Q: What is the target here, and where on it does the binder sit? These are the two sequences, each numbered straight along its own chain rather than by an antibody scheme.
Target, a bacterial MoaD family protein: MTVKYFGDIRPLVGGRKAEEWRQPEPEVRSLLKALGKRHPALENRLWEGDQLSSTMIILVNGRSIDFLNGIKTSLQPDDLVDVFPVEAGG
Starting binder, a nanobody: DVQLVESGGGLVQAGGSLRVSCAASGRTGGILLMGWFRQAPGKEREFVAAILWIMGSTYYADSVKGRFTISRDSAKNTVYLQMNSLKPEDTAVYYCAAAETFHEDRYGEQGTYNYWGQGTQVTVSS

In silico complex, binder last:
């Protein structure tokens, strides 16, 4: 699957705009945990305790997980996952 | 489910300015992208500008870059297009559009947009 990074997330992943994720991840939660392990600077941005931080927006195939199944949203090998920050003021 | 209503169109002299607005109502919680397209008589509808609702990122067609500014008021579910340094070739019906998806390489494609307004006429006289 392909992971894309936007805005001020990019510095936290070494300036990457995109990353091929070759391991199967069954849910958004497991993907985000694996991303935080691979990119330690991203970890504190992703999580507020056990919950996805309110400063993060995650799209699966262009659609916000808030309108799917949240961090329990199922993933497929060919899925596109976009990782966005919530910007202040908008 | 989502209704888009444009306003603010009119007649303006070349070199002048005009602001058009688009208010979204209904089930707007799923909207990720809002934008403007325009259609001159006898031409295909073309992309003008878009704003990524969740981040405020803006996108422009080359023909309007530096002259037009897209902005939003999230509290009112409203997008604005400020059009400066207007030219006769900017004369068109301006359509507001909204999308429930975002793809970084497809924001300028009509097929990306799920909802469309009825259009507002902008006429630029020489």
């Amino acid at each position: 699957m392909t992971v894309k990074y936007f805005g001020d997330i990019r510095p936290l992943v070494g300036g990457r705009k995109a990353e091929e994720w070759r391991q199967p991840e069954p849910e958004v939660r497991s993907l985000l945990k694996a991303l935080g392990k691979r990119h330690p600077a991203l970890e504190n941005r992703l999580w507020e305790g056990d919950q996805l931080s309110s400063t993060m927006i995650i799209l699966v195939n262009g659609r916000s997980i808030d309108f799917l199944n949240g961090i329990k949203t199922s993933l497929q090998p060919d899925d596109l996952v976009d990782v966005f920050p919530v910007e202040a003021g908008g | 489910d989502v209704q888009l209503v444009e306003s603010g169109g009119g007649l303006v002299q070349a070199g002048g300015s005009l602001r058009v607005s688009c208010a979204a109502s209904g089930r707007t919680g799923g909207i990720l992208l809002m934008g403007w397209f325009r259609q001159a008589p006898g031409k295909e509808r073309e992309f003008v500008a878009a704003i990524l609702w969740i981040m405020g990122s803006t996108y422009y067609a080359d023909s309007v870059k530096g002259r037009f500014t897209i902005s939003r008021d999230s509290a009112k579910n409203t997008v604005y297009l400020q059009m400066n340094s207007l030219k006769p070739e900017d004369t068109a019906v301006y359509y507001c559009a909204a999308a429930e998806t975002f793809h970084e390489d497809r924001y300028g494609e009509q097929g990306t947009y799920n909802y469309w307004g009825q259009g507002t006429q902008v006429t630029v006289s020489s």

A: The target belongs to the MoaD family, small proteins best known for carrying sulfur in molybdenum cofactor synthesis. The site combines greasy strand residues (F6, I57, L59, F84) with loops that carry G62 and charged groups such as R63, D66 and E87. In the starting nanobody, CDR1 places L32 on the target's L59, and CDR2 lays L52, I54 and M55 over F84 and its neighbors. CDR3 brings F102 onto F6, L59 and F84, while E100 and E104 form salt bridges with the target's R63 and R10. The complexes and the binding effects are all computed, none measured, so whether any design truly binds is unknown.

Q: The first candidate carries W53T/H103T, in CDR2 and CDR3. What does it do?

A: W53 has no steady contact with the target, and H103 only grazes N61, G62 and L80. Predicted binding is unchanged, so the starting design remains the current lead. T103 keeps just a light touch on G62, and the backbone of the binder's I54 gains a hydrogen bond with the backbone of E87. Little contact was at stake at either position, which probably explains the flat result.

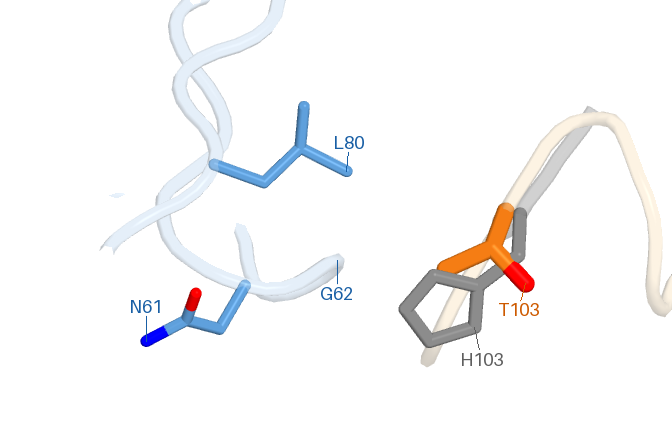
Close-up of H103T, with the old side chain gray, the new one orange and the target's N61, G62 and L80 blue. The close-ups each come from a single predicted structure, whose polar contacts are dashed; some don't hold up in repeat predictions, and the text doesn't count them.

Q: Next is M55L/E104Q. What do those two residues do beforehand?

A: M55, in CDR2, packs against the target's F6, F84, P85 and E87. E104, in CDR3, rests on F6 and pairs with R10. With both swaps, predicted binding is reduced and the current lead stays. The model no longer places either new side chain with confidence. Glutamine has no charge to offer R10, a likely part of the loss, but the two effects can't be separated.

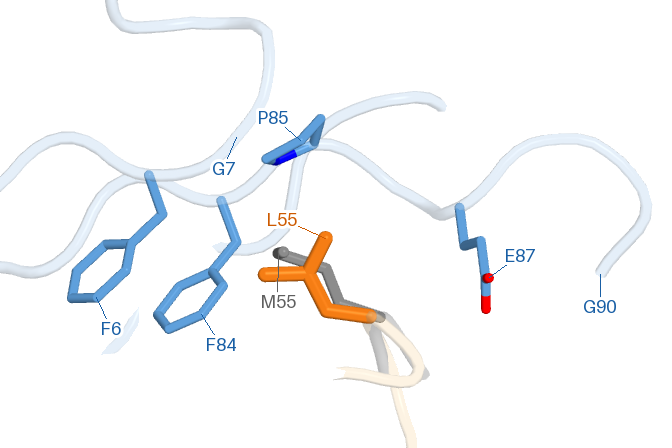
Close-up of M55L, with the target's F6, G7, F84, P85, E87 and G90.

Q: What about G30P, a single swap in CDR1?

A: G30 makes only slight contact with the target's F67. Predicted binding is improved, and this candidate becomes the current lead. P30 now packs on F67, and T101 in CDR3 settles against R63. Proline gives the phenylalanine a nonpolar surface that glycine lacks, a plausible source of the gain.

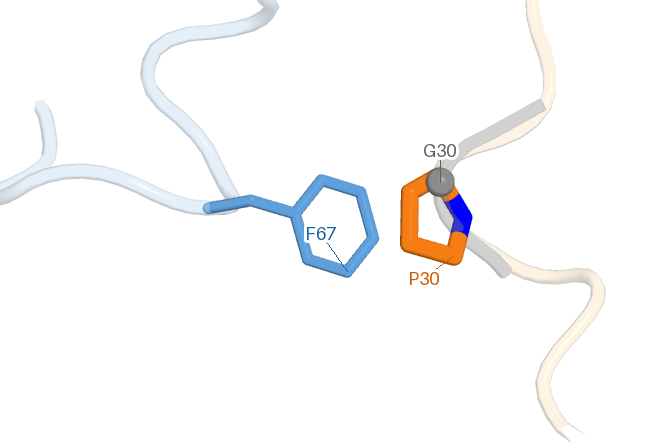
Close-up of G30P, with the target's F67.

Q: On that lead, M55N/F102Y changes CDR2 and CDR3 together. What is at stake?

A: M55 covers the target's F6, F84 and P85. F102 packs on F6 and F84, and its backbone hydrogen-bonds with that of G62. Predicted binding is reduced, so the G30P design is still the current lead. N55 keeps only E87 for company, while Y102 lies on L59 and F84 with the backbone bond intact. Polar asparagine is probably a poor match for the greasy patch, though tyrosine's share remains unknown.

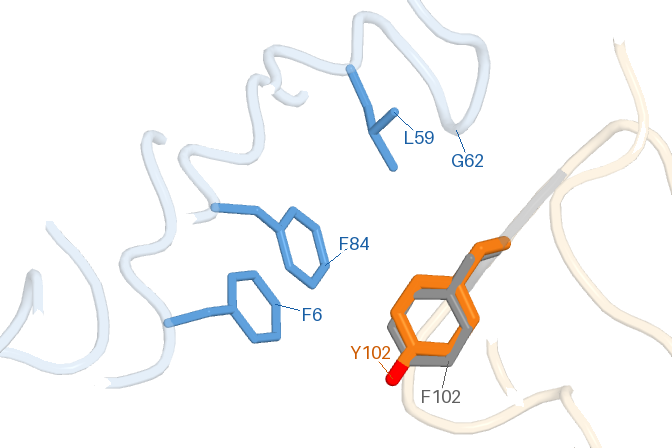
Close-up of F102Y, with the target's F6, L59, G62 and F84.

Q: Then comes T101Q/H103F, both in CDR3. How does it fare?

A: T101 packs on the target's G62 and R63, and H103 still only skims N61, G62 and L80. Predicted binding is improved, and the pair moves into the current lead. Q101 retreats to a light touch on G62, whereas F103 packs firmly on N61, G62 and L80. The larger, nonpolar ring suits L80 and may drive the gain, but the swaps were not tried apart.

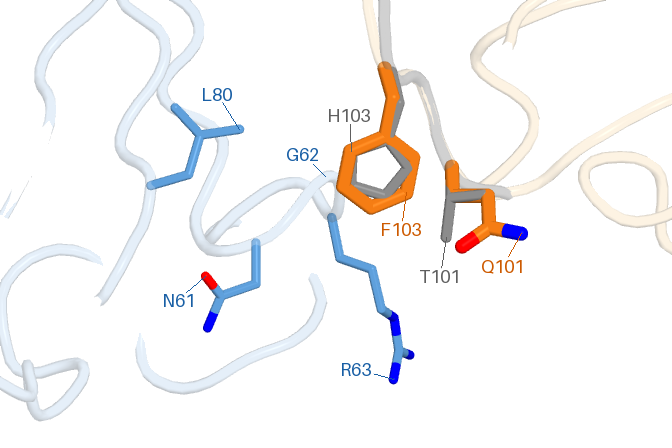
Close-up of H103F and T101Q, with the target's N61, G62, R63 and L80.

Q: I54R/E104D puts a charge into CDR2 and shortens an acid in CDR3. What follows?

A: I54 packs on the target's I57 and F84, with a backbone hydrogen bond to the backbone of E87. E104 by now pairs with K4 and rests on F6. Predicted binding is improved, so this becomes the current lead. R54 stays on I57, keeps the backbone bond and adds a salt bridge with D66. D104 holds both of its predecessor's contacts, and M55 trades E87 for I57. The new charge pairing is the likeliest contributor, though the aspartate may also matter.

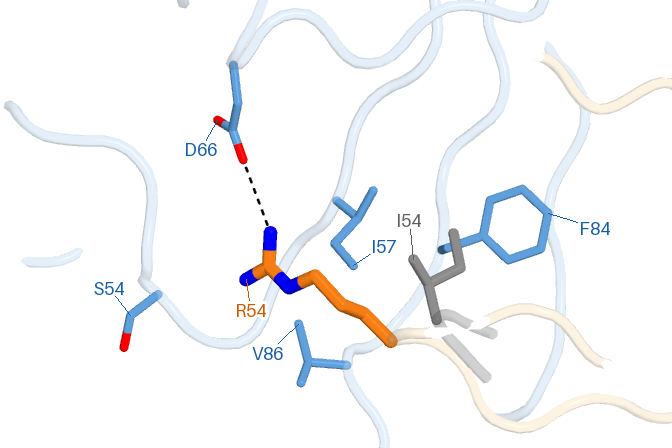
Close-up of I54R, with the target's S54, I57, D66, F84 and V86.

Q: Does the new arginine matter? R54M/F102Y replaces it and changes F102 too.

A: R54 has the contacts just described, and F102 packs on the target's F6, L59 and F84 above its backbone bond with G62. Predicted binding is reduced, and the current lead holds. M54 spreads over I57, L59 and F84 but cannot pair with D66. Y102 reproduces every listed contact of F102. The lost salt bridge is therefore a reasonable suspect, without clearing tyrosine.

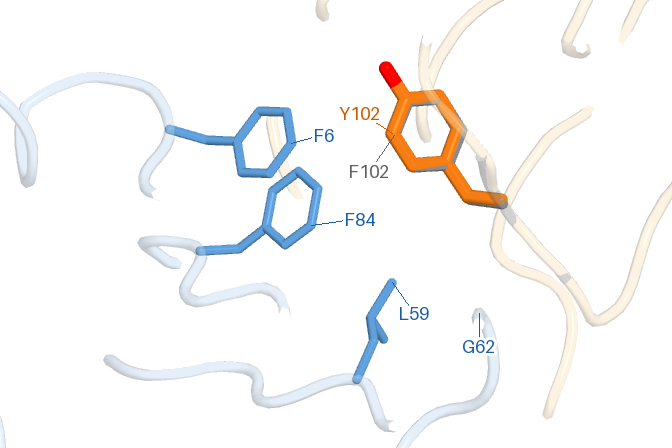
Close-up of F102Y on the later lead, with the target's F6, L59, G62 and F84.

Q: What if E100 in CDR3 becomes tryptophan, E100W, with nothing else altered?

A: In the current lead E100 sits lightly against the target's G62 and R63. Predicted binding is strongly reduced, and the lead is kept. W100 has no dependable placement in the model. Removing a negative charge beside R63 and adding a bulky ring may both hurt.

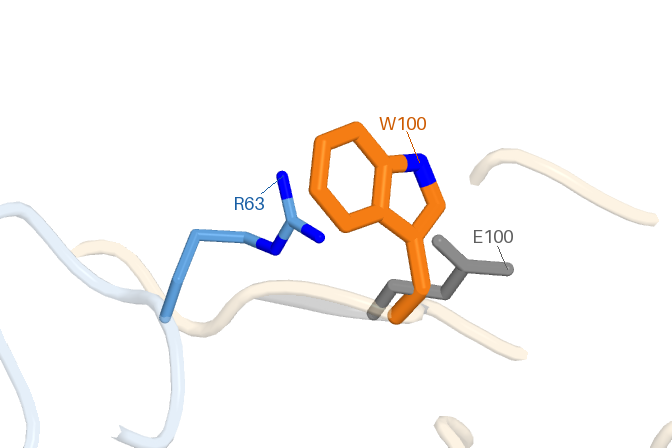
Close-up of E100W, the variant laid onto the earlier design's pose, with the target's R63.

Q: G29Y/Q101S adds a ring in CDR1 and trims a side chain in CDR3. Which contacts change?

A: G29 brushes the target's F67, and Q101 brushes G62. Predicted binding is reduced, leaving the current lead in place. Yet Y29 packs on F67, and S101 touches both G62 and R63 lightly. Nothing in these contacts explains the drop.

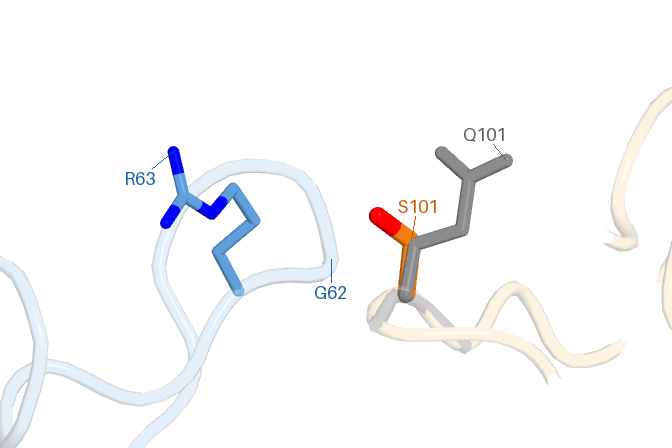
Close-up of Q101S, with the target's G62 and R63.

Q: How about G29I/M55H, again pairing CDR1 with CDR2?

A: G29 has that same faint contact with F67, while M55 packs on the target's I57 and F84. Predicted binding is strongly reduced, so the current lead stands. Neither new side chain settles into a reliable position. Histidine is more polar than methionine and may suit the greasy I57 and F84 less well, but isoleucine could share the blame.

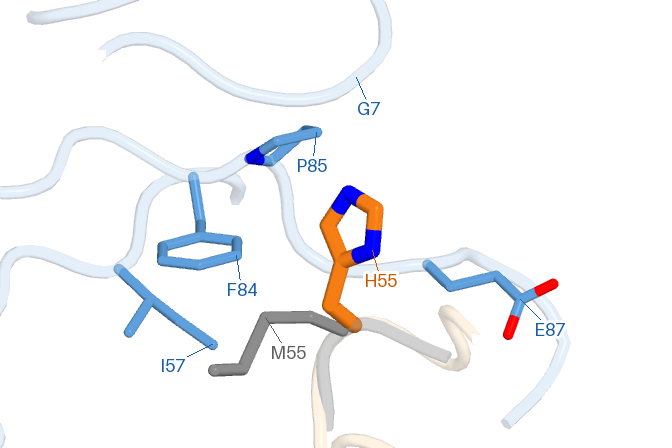
Close-up of M55H, the variant laid onto the earlier design's pose, with the target's G7, I57, F84, P85 and E87.

Q: M55R/F102Y brings a positive charge to position 55. Does E87 nearby welcome it?

A: M55 starts on the target's I57 and F84, and F102 on F6, L59 and F84 with its backbone bond to G62. Predicted binding is strongly reduced, and the current lead is unchanged. The model gives no trustworthy contacts for R55 or Y102, so no pairing with E87 can be claimed. A charged side chain probably fits poorly against I57 and F84.

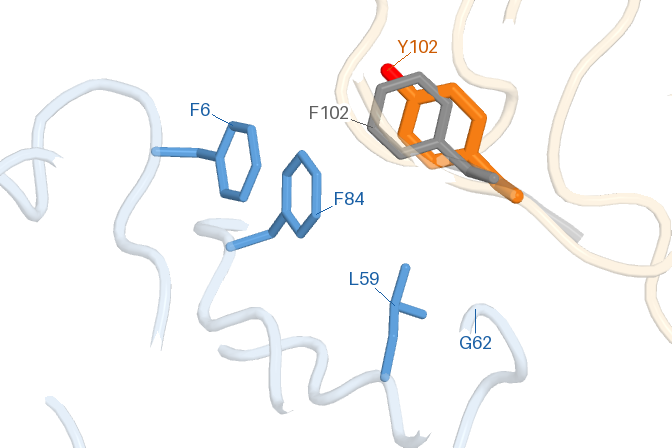
Close-up of F102Y beside M55R, the variant laid onto the earlier design's pose, with the target's F6, L59, G62 and F84.

Q: M55F stands alone and stays nonpolar. What happens?

A: The methionine it replaces packs on the target's I57 and F84. Predicted binding is reduced, so M55 remains in the current lead. F55 actually reaches more residues, F6, G7, F84, P85 and E87, but gives up I57. The contact list doesn't account for the loss; more contact is simply not better here.

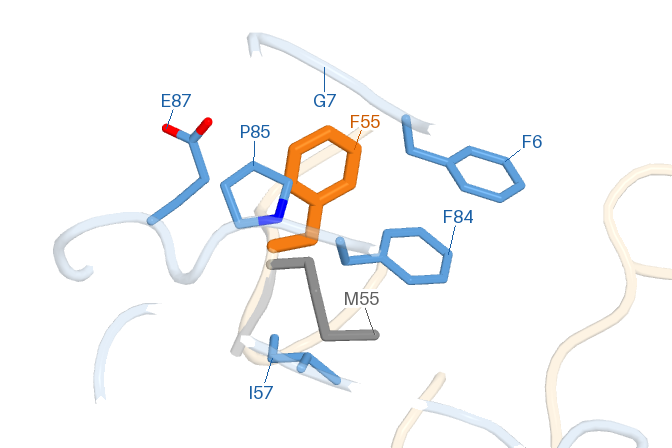
Close-up of M55F, with the target's F6, G7, I57, F84, P85 and E87.

Q: P30G/F102W returns CDR1 to glycine and enlarges the CDR3 ring. What changes?

A: P30 packs on the target's F67, and F102 on F6, L59 and F84. Predicted binding is strongly reduced, and the current lead survives. G30 barely reaches F67. W102 keeps F6, F84 and the backbone bond to G62 but loses L59, while L52 loses F84, F103 loses L80 and D104 loses F6. The larger ring may disturb its neighbors, on top of the proline's lost contact.

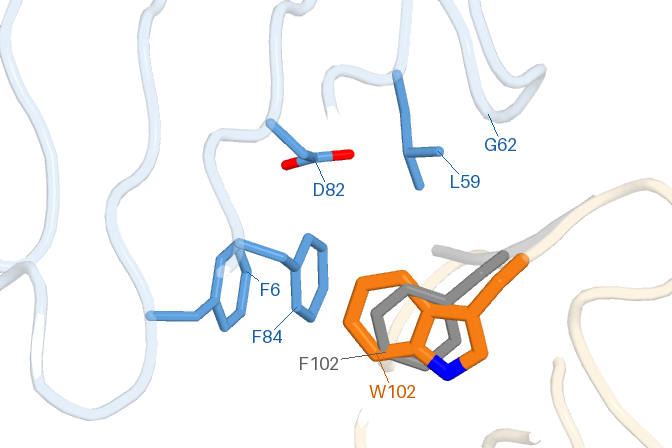
Close-up of F102W, with the target's F6, L59, G62, D82 and F84.

Q: F102I/D104N removes a ring and a charge. How does that go?

A: F102 has the same three greasy partners and backbone bond, and D104 pairs with the target's K4 while resting on F6. Predicted binding is strongly reduced, so the lead is retained. Neither replacement finds a confident place. Isoleucine has no aromatic ring and asparagine no charge for K4, and either loss could contribute.

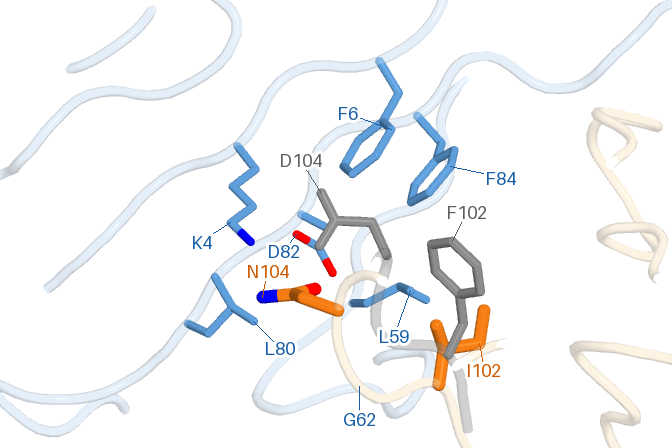
Close-up of F102I and D104N, the variant laid onto the earlier design's pose, with the target's K4, F6, L59, G62, L80, D82 and F84.

Q: F103H/D104E restores two of the starting residues. What does the model say?

A: F103 packs on the target's N61, G62 and L80, and D104 on F6 with its salt bridge to K4. Predicted binding is reduced, and the current lead stays put. H103 only grazes N61 and G62, while E104 keeps both of the aspartate's contacts. The weaker packing at 103 is the more visible loss, though the longer acid isn't ruled out.

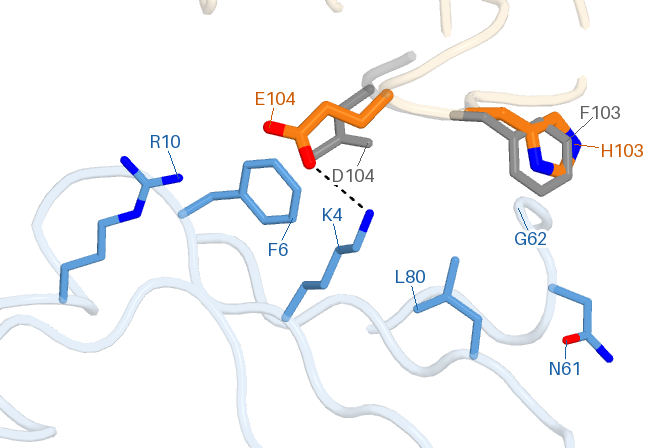
Close-up of D104E and F103H, with the target's K4, F6, R10, N61, G62 and L80.

Q: And F102S/F103R, which replaces both neighboring rings?

A: Together these rings cover the target's F6, L59, F84, N61, G62 and L80. Predicted binding is strongly reduced, so the current lead is kept. Neither S102 nor R103 is placed reliably. A small polar side chain and a charged one are likely poor substitutes for two aromatic rings on this surface.

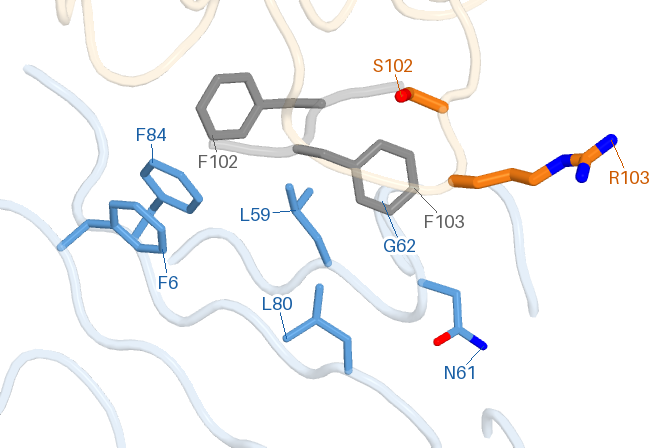
Close-up of F102S and F103R, the variant laid onto the earlier design's pose, with the target's F6, L59, N61, G62, L80 and F84.

Q: Which design comes out best overall?

A: The one carrying G30P, T101Q, H103F, I54R and E104D. Its predicted binding is greatly improved over the starting design.
Best design: DVQLVESGGGLVQAGGSLRVSCAASGRTGPILLMGWFRQAPGKEREFVAAILWRMGSTYYADSVKGRFTISRDSAKNTVYLQMNSLKPEDTAVYYCAAAEQFFDDRYGEQGTYNYWGQGTQVTVSS

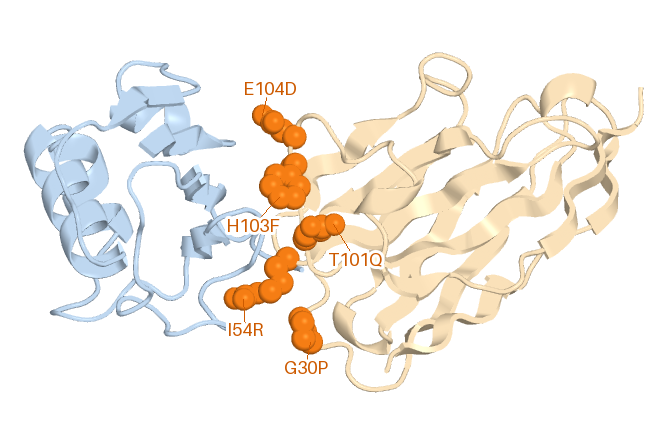
The whole complex, target pale blue and binder pale orange, with side chains that differ from the start as orange spheres.

Q: What, then, does this target want from a binder?

A: The predictions favor a greasy center with charges matched around it. At 102, phenylalanine covers F6, L59 and F84; every candidate replacing it does worse, though always alongside another swap. At 103 a phenylalanine against L80 looks better than histidine, again only in paired tests. At 55, methionine is favored: phenylalanine fails to match it on its own, and leucine, asparagine, histidine and arginine all appear in weaker pairs.

Around that center, position 30 wants proline against F67, a gain seen in isolation. Position 54 seems to favor arginine, facing D66, and 104 an acid facing K4, with aspartate perhaps ahead of glutamate. Keeping E100 near R63 also looks wise, at least over tryptophan. The things to avoid are polar or charged side chains over I57 and F84, oversized rings in CDR3, and judging a swap by its number of contacts, since G29Y/Q101S and M55F both gain contacts while predicted binding falls.